Client: The target is an arthropod receptor-type protein kinase.

Target sequence: MSSISAQGVVERASAELTKRINGLGLRTSKHHVHSLPNLTVLSLSGCSKVTDDGVELIAENLPRLRSLDLSWCSRITDAALEYIACDLNNLEELTLDRCVHITDIGVGYISTMVSLSALFLRWCSQLRDFGLQHLCVMRSLQVLSVAGCPLLTSSGLSSLIQLRHLHELELTNCPGTSRELFDYLREHLPRCLIIE

Starting antibody Fv, numbered sequentially along each chain: VH: QVQLVQSGAEVKKPGSSVKVSCKASGYRFTKYGISWVRQAPGQGLEWIGGINPRFGVTNYNAKFQGRVTITVDKSTTTAYMELSSLRSEDTAVYFCARLPEGSYYGYMEVWGQGTTVTVSS VL: DIQMTQSPSSLSASVGDRVTITCKASQSIFKRLAWYQQKPGKAPKFLIYAANNLHSGVPDRFSGSGSGTDFTLTISSLQPEDFATYFCQQYFFFPGTFGQGTKLEIK

Predicted starting complex, target first:
């Protein structure tokens, strides 16, 4: 037997979610715990045991989320991002810092989210230029960070000029950057704060 | 007039290389990505790779396993595709195509006329 | 690689007919699908991007629809110049892949 039952994974994720929200002194939203279906802000930052099936449970049960932080959730993959894109239709901010198993495919799923205005992908070690191409269709996106993403090049980063509404772009610790790239980005995005 | 004009037909032996050119005119060369696509006789279309002419960065279909090199010459507004270690199954019409402004991957808006490459012994 | 399957492989129709060509992706590609027309000995001609957006200069008898895995190209009233092979292309997954083509022939 090489699989874990979906029900067993759901139960583990649900218990951990409940523990995080209900009573170990953690508060991630303005809502009380008895109002879980109305929760608008959830942080599972550092919850390294959260899996794709846990994210599926979150997406199904918390449809009113406007902000979700999954930083350091090292077990999630592109499948989690598909669940988020399909079910969290009100999401405005998504943080995926150091989610080391997501790829350009997962970013492609996120790119379909019309309400998303802030996206943080710091230290996403598998993100490549192709993933950035997906993001260029996100007309609502105002804040983007790809800081510390080692595989991005000036070619992919230069495509970000298509994000006409971008107010803030963080490129700190991106080895694919150059003075030529920063000059190009500032020329074409004159109202965007570019953080080197 | 946006135009992509490709070099003429080539007949090659197995194991050799071919380099096809694609001369662009009528637009700002560095603003648009260039892709290469091939079509074997009686077959569908297959994407080979592309290049961002401003920064020179390429991407390739893994099926060509390091046999393809795509380059540009900005001074002549010409893109090149070189395919090495030719085999008979590389016999095809090779097209260059221009992508939408600011894009270097995706759908292809403007196509060259095609270059027939025949690989035979 | 994502498989793109077109149906039918070939189709005979008369001028004035309404024609429907389908394209099915092996996984969801959302709306990242393009359509091309190709006549014998010619390069493909770009028709539609993002499933349903007509390229400038394409006659409005052409339309596209679909999302996810199932897509349709429709020609509402077939003209003599529309007899060609039609290809779909997905550009959501790397590498971009094409359907095998649908040949539209005069009856």
């Amino acid at each position: 037997m090489s699989s874990i039952s979906a029900q067993g994974v759901v139960e583990r994720a649900s218990a951990e979610l409940t523990k995080r929200i209900n009573g170990l002194g953690l508060r991630t939203s303005k809502h009380h715990v008895h109002s879980l279906p109305n929760l608008t802000v959830l942080s599972l930052s550092g919850c390294s045991k959260v899996t794709d099936d846990g994210v599926e449970l979150i997406a199904e049960n918390l449809p009113r989320l406007r902000s979700l932080d999954l930083s350091w959730c090292s077990r999630i993959t592109d499948a989690a991002l598909e669940y988020i894109a399909c079910d969290l239709n009100n999401l405005e901010e998504l943080t995926l810092d150091r989610c080391v198993h997501i790829t350009d495919i997962g970013v492609g799923y996120i790119s379909t989210m019309v309400s998303l205005s802030a996206l943080f992908l710091r230290w996403c070690s598998q993100l490549r230029d192709f993933g950035l191409q997906h993001l260029c269709v996100m007309r609502s996106l105002q804040v983007l960070s790809v800081a510390g993403c080692p595989l991005l090049t000036s070619s992919g980063l230069s495509s970000l000029i298509q994000l006409r509404h971008l107010h803030e772009l963080e490129l700190t610790n991106c080895p694919g950057t150059s003075r030529e790239l920063f000059d190009y980005l500032r020329e074409h995005l004159p109202r965007c704060l570019i953080i080197e | 007039q946006v135009q992509l004009v490709q070099s003429g037909a080539e007949v090659k032996k197995p194991g050799s290389s071919v380099k096809v050119s694609c001369k662009a005119s009528g637009y700002r060369f560095t603003k648009y990505g260039i892709s290469w696509v091939r079509q074997a006789p009686g077959q569908g279309l297959e994407w080979i790779g592309g290049i961002n002419p401003r920064f020179g960065v390429t991407n390739y279909n893994a099926k060509f396993q390091g046999r393809v090199t795509i380059t540009v010459d900005k001074s002549t507004t010409t893109a090149y595709m070189e395919l090495s270690s030719l085999r008979s199954e590389d016999t095809a019409v090779y097209f260059c195509a221009r992508l939408p402004e600011g894009s270097y991957y995706g759908y292809m808006e403007v196509w060259g006329q095609g270059t027939t490459v025949t690989v035979s012994s | 690689d994502i498989q793109m399957t077109q149906s039918p492989s070939s189709l005979s129709a008369s001028v004035g007919d309404r024609v429907t060509i389908t394209c099915k992706a092996s996984q969801s590609i959302f709306k990242r699908l393009a359509w091309y027309q190709q006549k014998p000995g010619k390069a493909p001609k770009f028709l539609i991007y993002a499933a349903n957006n007509l390229h400038s200069g394409v006659p409005d008898r052409f339309s596209g629809s679909g999302s996810g895995t199932d897509f349709t190209l429709t020609i509402s009233s077939l003209q003599p110049e529309d007899f060609a092979t039609y290809f779909c292309q997905q550009y959501f997954f790397f590498p971009g892949t094409f359907g095998q083509g649908t040949k539209l022939e005069i009856k």

Consultant: Every structure and effect here is a computed prediction, with no experiment to confirm it.

Client: Heavy Tyr105 rests against target Phe130, and light Arg32 hydrogen-bonds to target Ser111 and His134. Does heavy p.Tyr105Phe/light p.Arg32Tyr retain less predicted affinity than the start?

Consultant: Yes, far less. The mutant has no reliable modelled placement. Losing arginine's hydrogen bonds is a plausible cause, though neither swap is isolated.

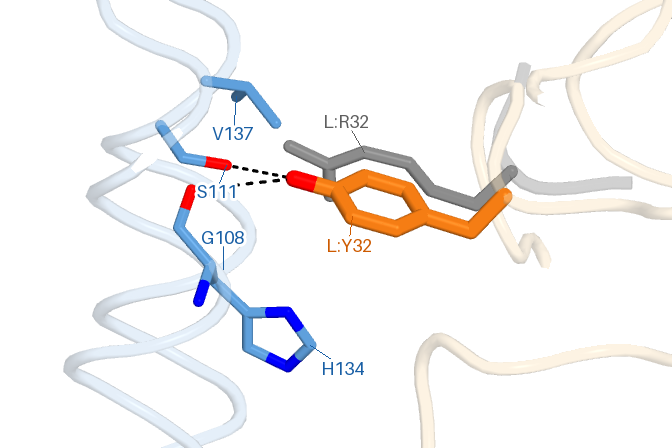
Light p.Arg32Tyr, old side chain gray and new orange, with target Ser111 and His134 in blue. Only one of the repeated predictions is pictured each time, with dashes for its possible hydrogen bonds; the description keeps to bonds found in a majority of the models.

Client: Heavy Tyr104 contacts target Asp129, Gln133, Ser155 and Gly156; light Phe93 meets target Ile105. Is heavy p.Tyr104Lys/light p.Phe93Leu neutral for predicted binding?

Consultant: No, it's strongly detrimental, and the pose is too uncertain to read. Perhaps lysine's charge is poorly accommodated where an uncharged ring lay.

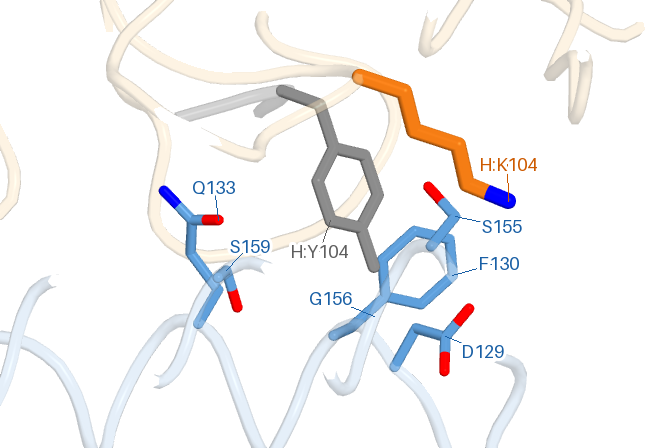
Heavy p.Tyr104Lys with target Asp129, Gln133 and Ser155.

Client: Heavy Gly102's backbone bonds to target Gln162. Light Phe92 touches target Gly108, Tyr109 and His134, with a backbone bond to that histidine. Can heavy p.Gly102Asn/light p.Phe92Ile be regarded as beneficial for modelled engagement?

Consultant: No, it is highly detrimental, leaving no trustworthy pose. Asparagine may crowd glycine's space, or isoleucine's branch near the backbone may fit badly.

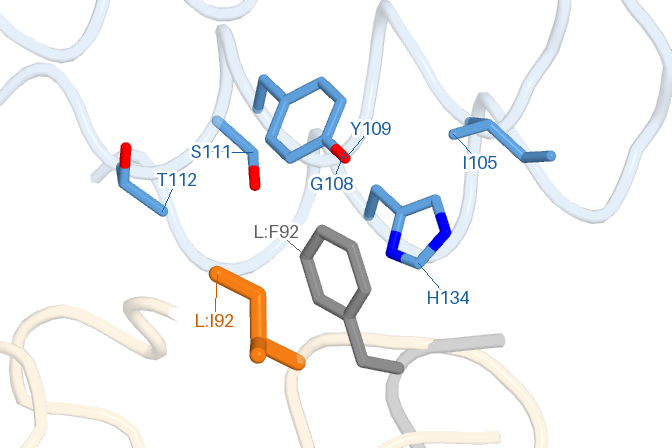
Light p.Phe92Ile with target Gly108, Tyr109 and His134.

Client: Heavy Ser103 hydrogen-bonds to target Gln133, and light Phe94 leans on target Phe130. Does heavy p.Ser103Asn/light p.Phe94Glu retain less predicted affinity?

Consultant: No, it holds far more and becomes the incumbent. Asparagine lies against target Gln133 and bonds to both it and Gln162. Glutamate keeps the contact with target Phe130 and adds a salt bridge to Arg128. Longer reach and charge pairing may both contribute.

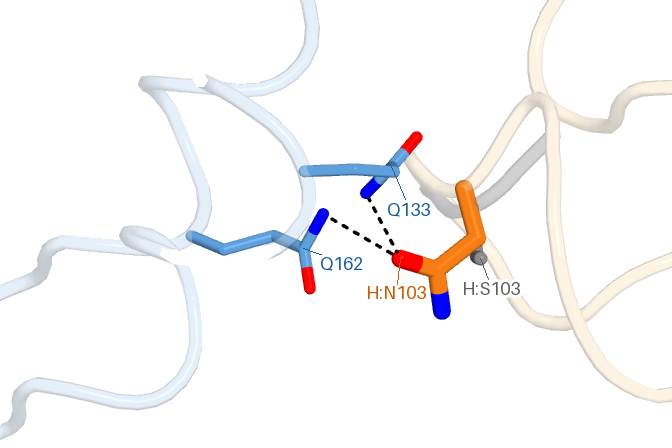
Heavy p.Ser103Asn with target Gln133 and Gln162.

Client: Heavy Val57 touches target Thr153 and Ser155; light Phe30 touches target Tyr109 and Thr112. Is heavy p.Val57Ile/light p.Phe30Ile neutral for computed binding?

Consultant: Yes, about neutral, so the incumbent stays. Heavy Ile57 shifts to target Ser154 and Ser155, while light Ile30 keeps both partners, suggesting that a ring is unnecessary there.

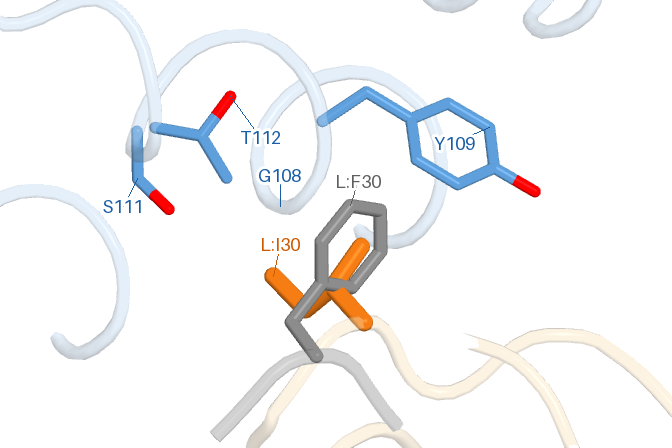
Light p.Phe30Ile with target Tyr109 and Thr112.

Client: With light Phe30 on that same pair and light Phe93 on target Ile105, can light p.Phe30Val/p.Phe93Ala be expected to benefit engagement?

Consultant: Yes, it is predicted to help, and both swaps carry forward. Valine keeps target Thr112, and alanine only grazes target Phe130. Heavy Tyr105 gains contact with target Asp129 and Gln133, hydrogen-bonding to the former. Trimming bulk may let the heavy loop settle closer.

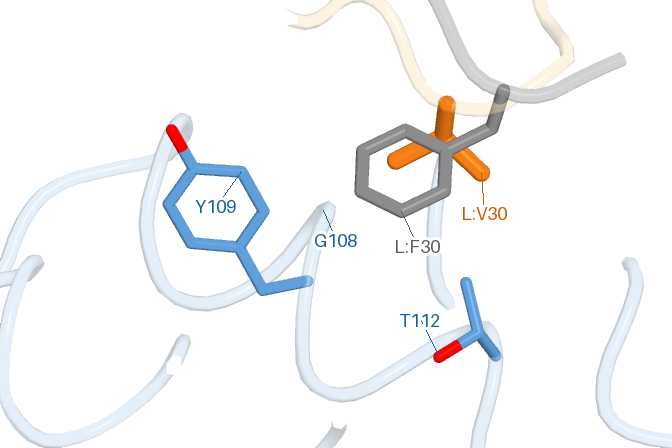
Light p.Phe30Val with target Tyr109 and Thr112.

Client: Heavy Tyr104 now bonds through its backbone to target Gln133, while light Ala93 skims target Phe130. Does heavy p.Tyr104Leu/light p.Ala93Ile retain less predicted affinity than the incumbent?

Consultant: Yes, it retains less. Leucine keeps the backbone bond and isoleucine reaches target Ile105, but heavy Gly102 loses its bond to target Ser159. Renewed bulk at light 93 may disturb the fit, though leucine could share the blame.

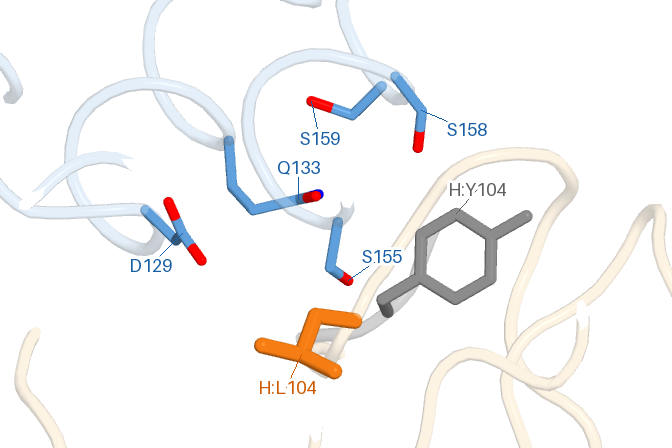
Heavy p.Tyr104Leu with target Gln133 and Ser159.

Client: Heavy Val57 sits on target Thr153 and Ser155; heavy Asn103 bonds to target Gln133 and Gln162. Is heavy p.Val57Thr/p.Asn103Ser neutral for modelled binding?

Consultant: No, it's detrimental. Threonine gains a hydrogen bond to target Ser155, but serine holds only target Gln162, and heavy Tyr104 loses its backbone bond. Serine may be too short to nestle against target Gln133.

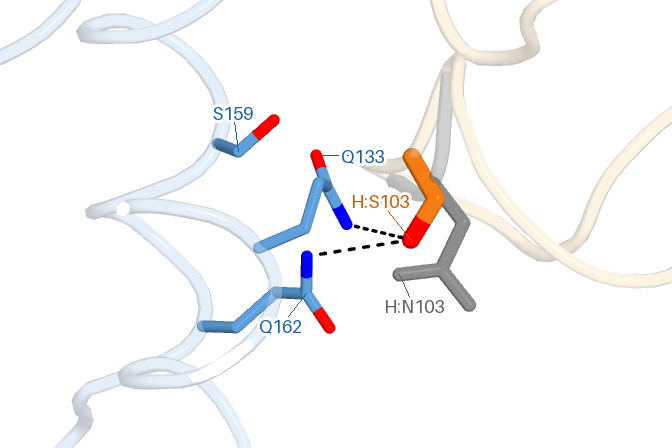
Heavy p.Asn103Ser with target Gln133 and Gln162.

Client: Neither heavy Arg28 nor light Gly96 contacts the target consistently. Can heavy p.Arg28Thr/light p.Gly96Val be regarded as beneficial for predicted engagement?

Consultant: Yes, it is beneficial, and this mutant becomes the incumbent. Threonine makes no lasting contact, while valine reaches target Phe130. Covering that hydrophobic ring plausibly outweighs heavy Asn103's lost bond to target Gln162, although the swaps' effects cannot be separated.

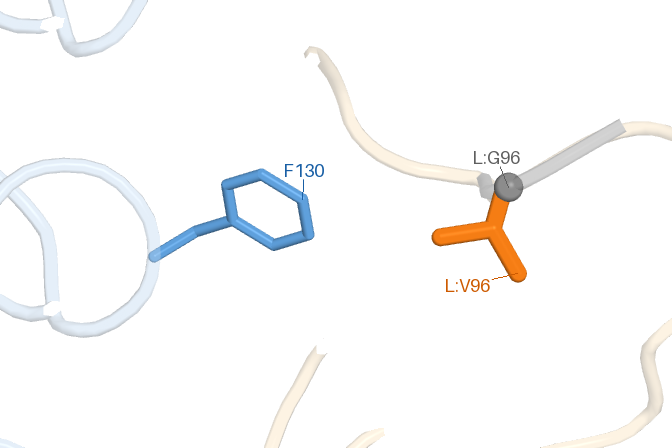
Light p.Gly96Val with target Phe130.

Client: Heavy Glu101 brushes target Gln162, and light Val30 now meets target Tyr109 and Thr112. Does heavy p.Glu101Asn/light p.Val30Glu retain less computed affinity?

Consultant: Yes, far less. Asparagine grazes target Gln133 and Gln162; glutamate touches target Thr112 and bonds to Tyr109's backbone. Heavy Tyr104 gains contacts, but heavy Gly102 loses its bonds to target Ser159 and Gln162, and heavy Asn52 its bond to target Ser158. Relocating the negative charge may pull the interface out of alignment.

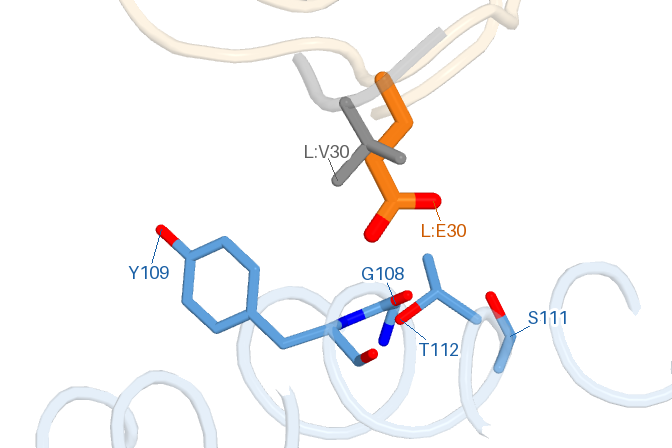
Light p.Val30Glu with target Tyr109 and Thr112.

Client: Heavy Arg54 lies against target Tyr184, and heavy Tyr104's backbone holds target Gln133. Is heavy p.Arg54Leu/p.Tyr104Phe neutral for predicted binding?

Consultant: Yes, essentially neutral, and it is not kept. Both interactions survive, so arginine's charge and tyrosine's hydroxyl appear dispensable.

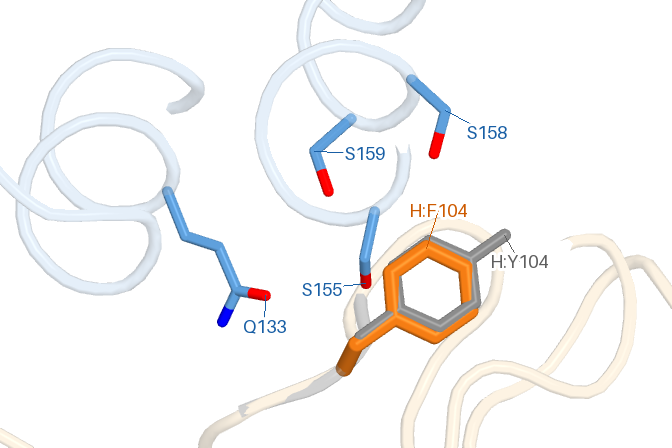
Heavy p.Tyr104Phe with target Gln133 and Ser155.

Client: Beside that backbone bond, heavy Tyr105 contacts target Asp129, Phe130 and Gln133. Can heavy p.Tyr104Val/p.Tyr105Phe be regarded as beneficial for modelled engagement?

Consultant: No, it is inconsequential, and the incumbent stands. Both backbones still bond to target Gln133. Phenylalanine keeps the packing without the hydrogen bond to target Asp129, suggesting the ring matters more. That also casts suspicion on light p.Arg32Tyr in the first mutant.

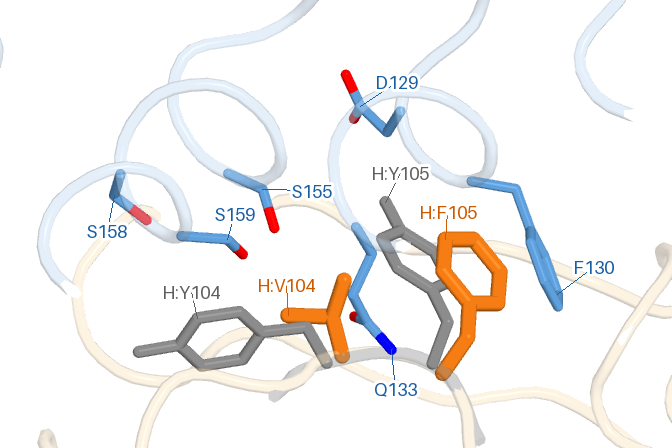
Heavy p.Tyr104Val/p.Tyr105Phe with target Asp129, Phe130 and Gln133.

Client: Heavy Val57 touches target Thr153 and Ser155; heavy Asn103 touches and bonds to target Gln133. Does heavy p.Val57Asp/p.Asn103Asp retain less predicted affinity?

Consultant: No, about the same, so neither swap is kept. Heavy Asp57 adds hydrogen bonds to target Ser155 as heavy Asn52 loses its own, and heavy Asp103 bonds to target Gln133 and Gln162. The cost of stripping water from two carboxylates may cancel the gains.

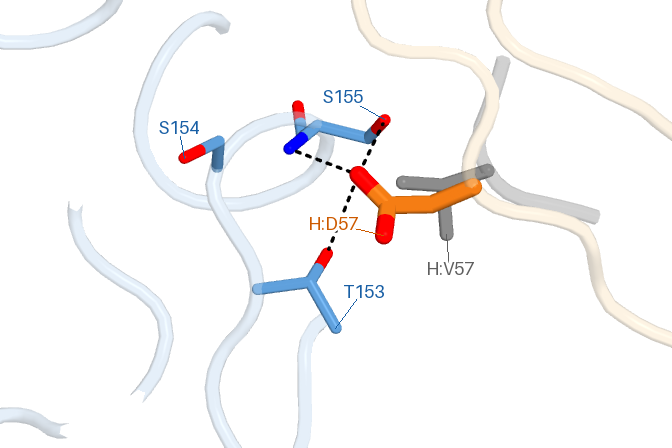
Heavy p.Val57Asp with target Thr153 and Ser155.

Client: Heavy Asn103 holds target Gln133, and light Phe92 covers target Ile105, Gly108, Tyr109 and His134. Is heavy p.Asn103Leu/light p.Phe92Leu neutral for computed binding?

Consultant: Yes, roughly neutral, and the incumbent remains. Heavy Leu103 presses on target Gln133 without bonding, so packing may suffice. Light Leu92 gives up only target Tyr109, which light Ser28 picks up, perhaps compensating.

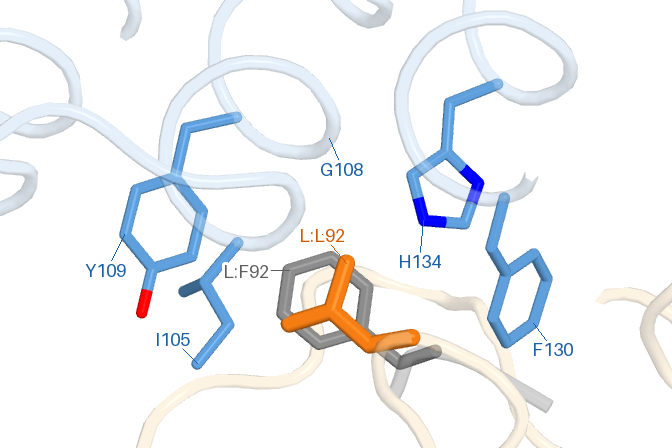
Light p.Phe92Leu with target Ile105, Tyr109 and His134.

Client: Which design comes out best overall?

Consultant: The one carrying heavy p.Arg28Thr/p.Ser103Asn and light p.Phe30Val/p.Phe93Ala/p.Phe94Glu/p.Gly96Val. Its interface is confidently modelled, and its predicted binding is far better than the start's.

Final sequence: VH: QVQLVQSGAEVKKPGSSVKVSCKASGYTFTKYGISWVRQAPGQGLEWIGGINPRFGVTNYNAKFQGRVTITVDKSTTTAYMELSSLRSEDTAVYFCARLPEGNYYGYMEVWGQGTTVTVSS VL: DIQMTQSPSSLSASVGDRVTITCKASQSIVKRLAWYQQKPGKAPKFLIYAANNLHSGVPDRFSGSGSGTDFTLTISSLQPEDFATYFCQQYFAEPVTFGQGTKLEIK

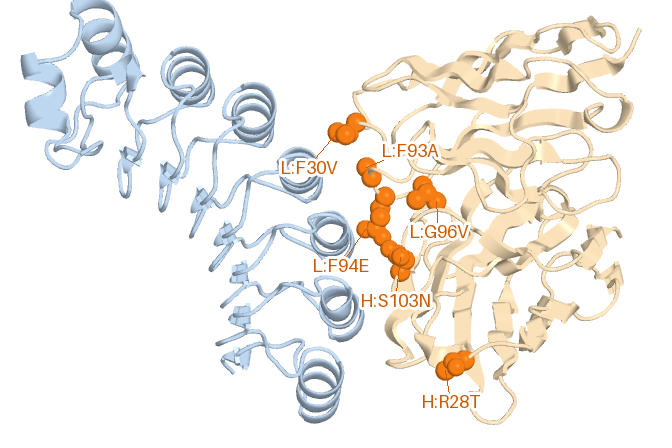
The final complex, target pale blue and binder pale orange, with side chains that differ from the start as orange spheres.

Client: What does this target want from a binder?

Consultant: The predictions favor surrounding target Phe130 with a ring at heavy 105, valine at light 96 and glutamate at light 94, which also pairs with target Arg128. Around target His134, they favor light Arg32 and phenylalanine or leucine at light 92. Heavy 103 should be long enough to lie against target Gln133, and light 93 small.

Heavy Gly102 and Asn52 supply hydrogen bonds to the target helix spanning Ser155 to Gln162, and heavy Phe55 covers target Leu181 and Tyr184, though no mutant probes heavy 52 or 55. Heavy 54, 57 and 104 allow some variety, while light 30 suits a modest hydrophobic side chain.

The likely things to avoid are lysine at heavy 104, serine at heavy 103, glutamate at light 30, and replacing heavy Gly102 or light Arg32. Each is an inference from paired swaps.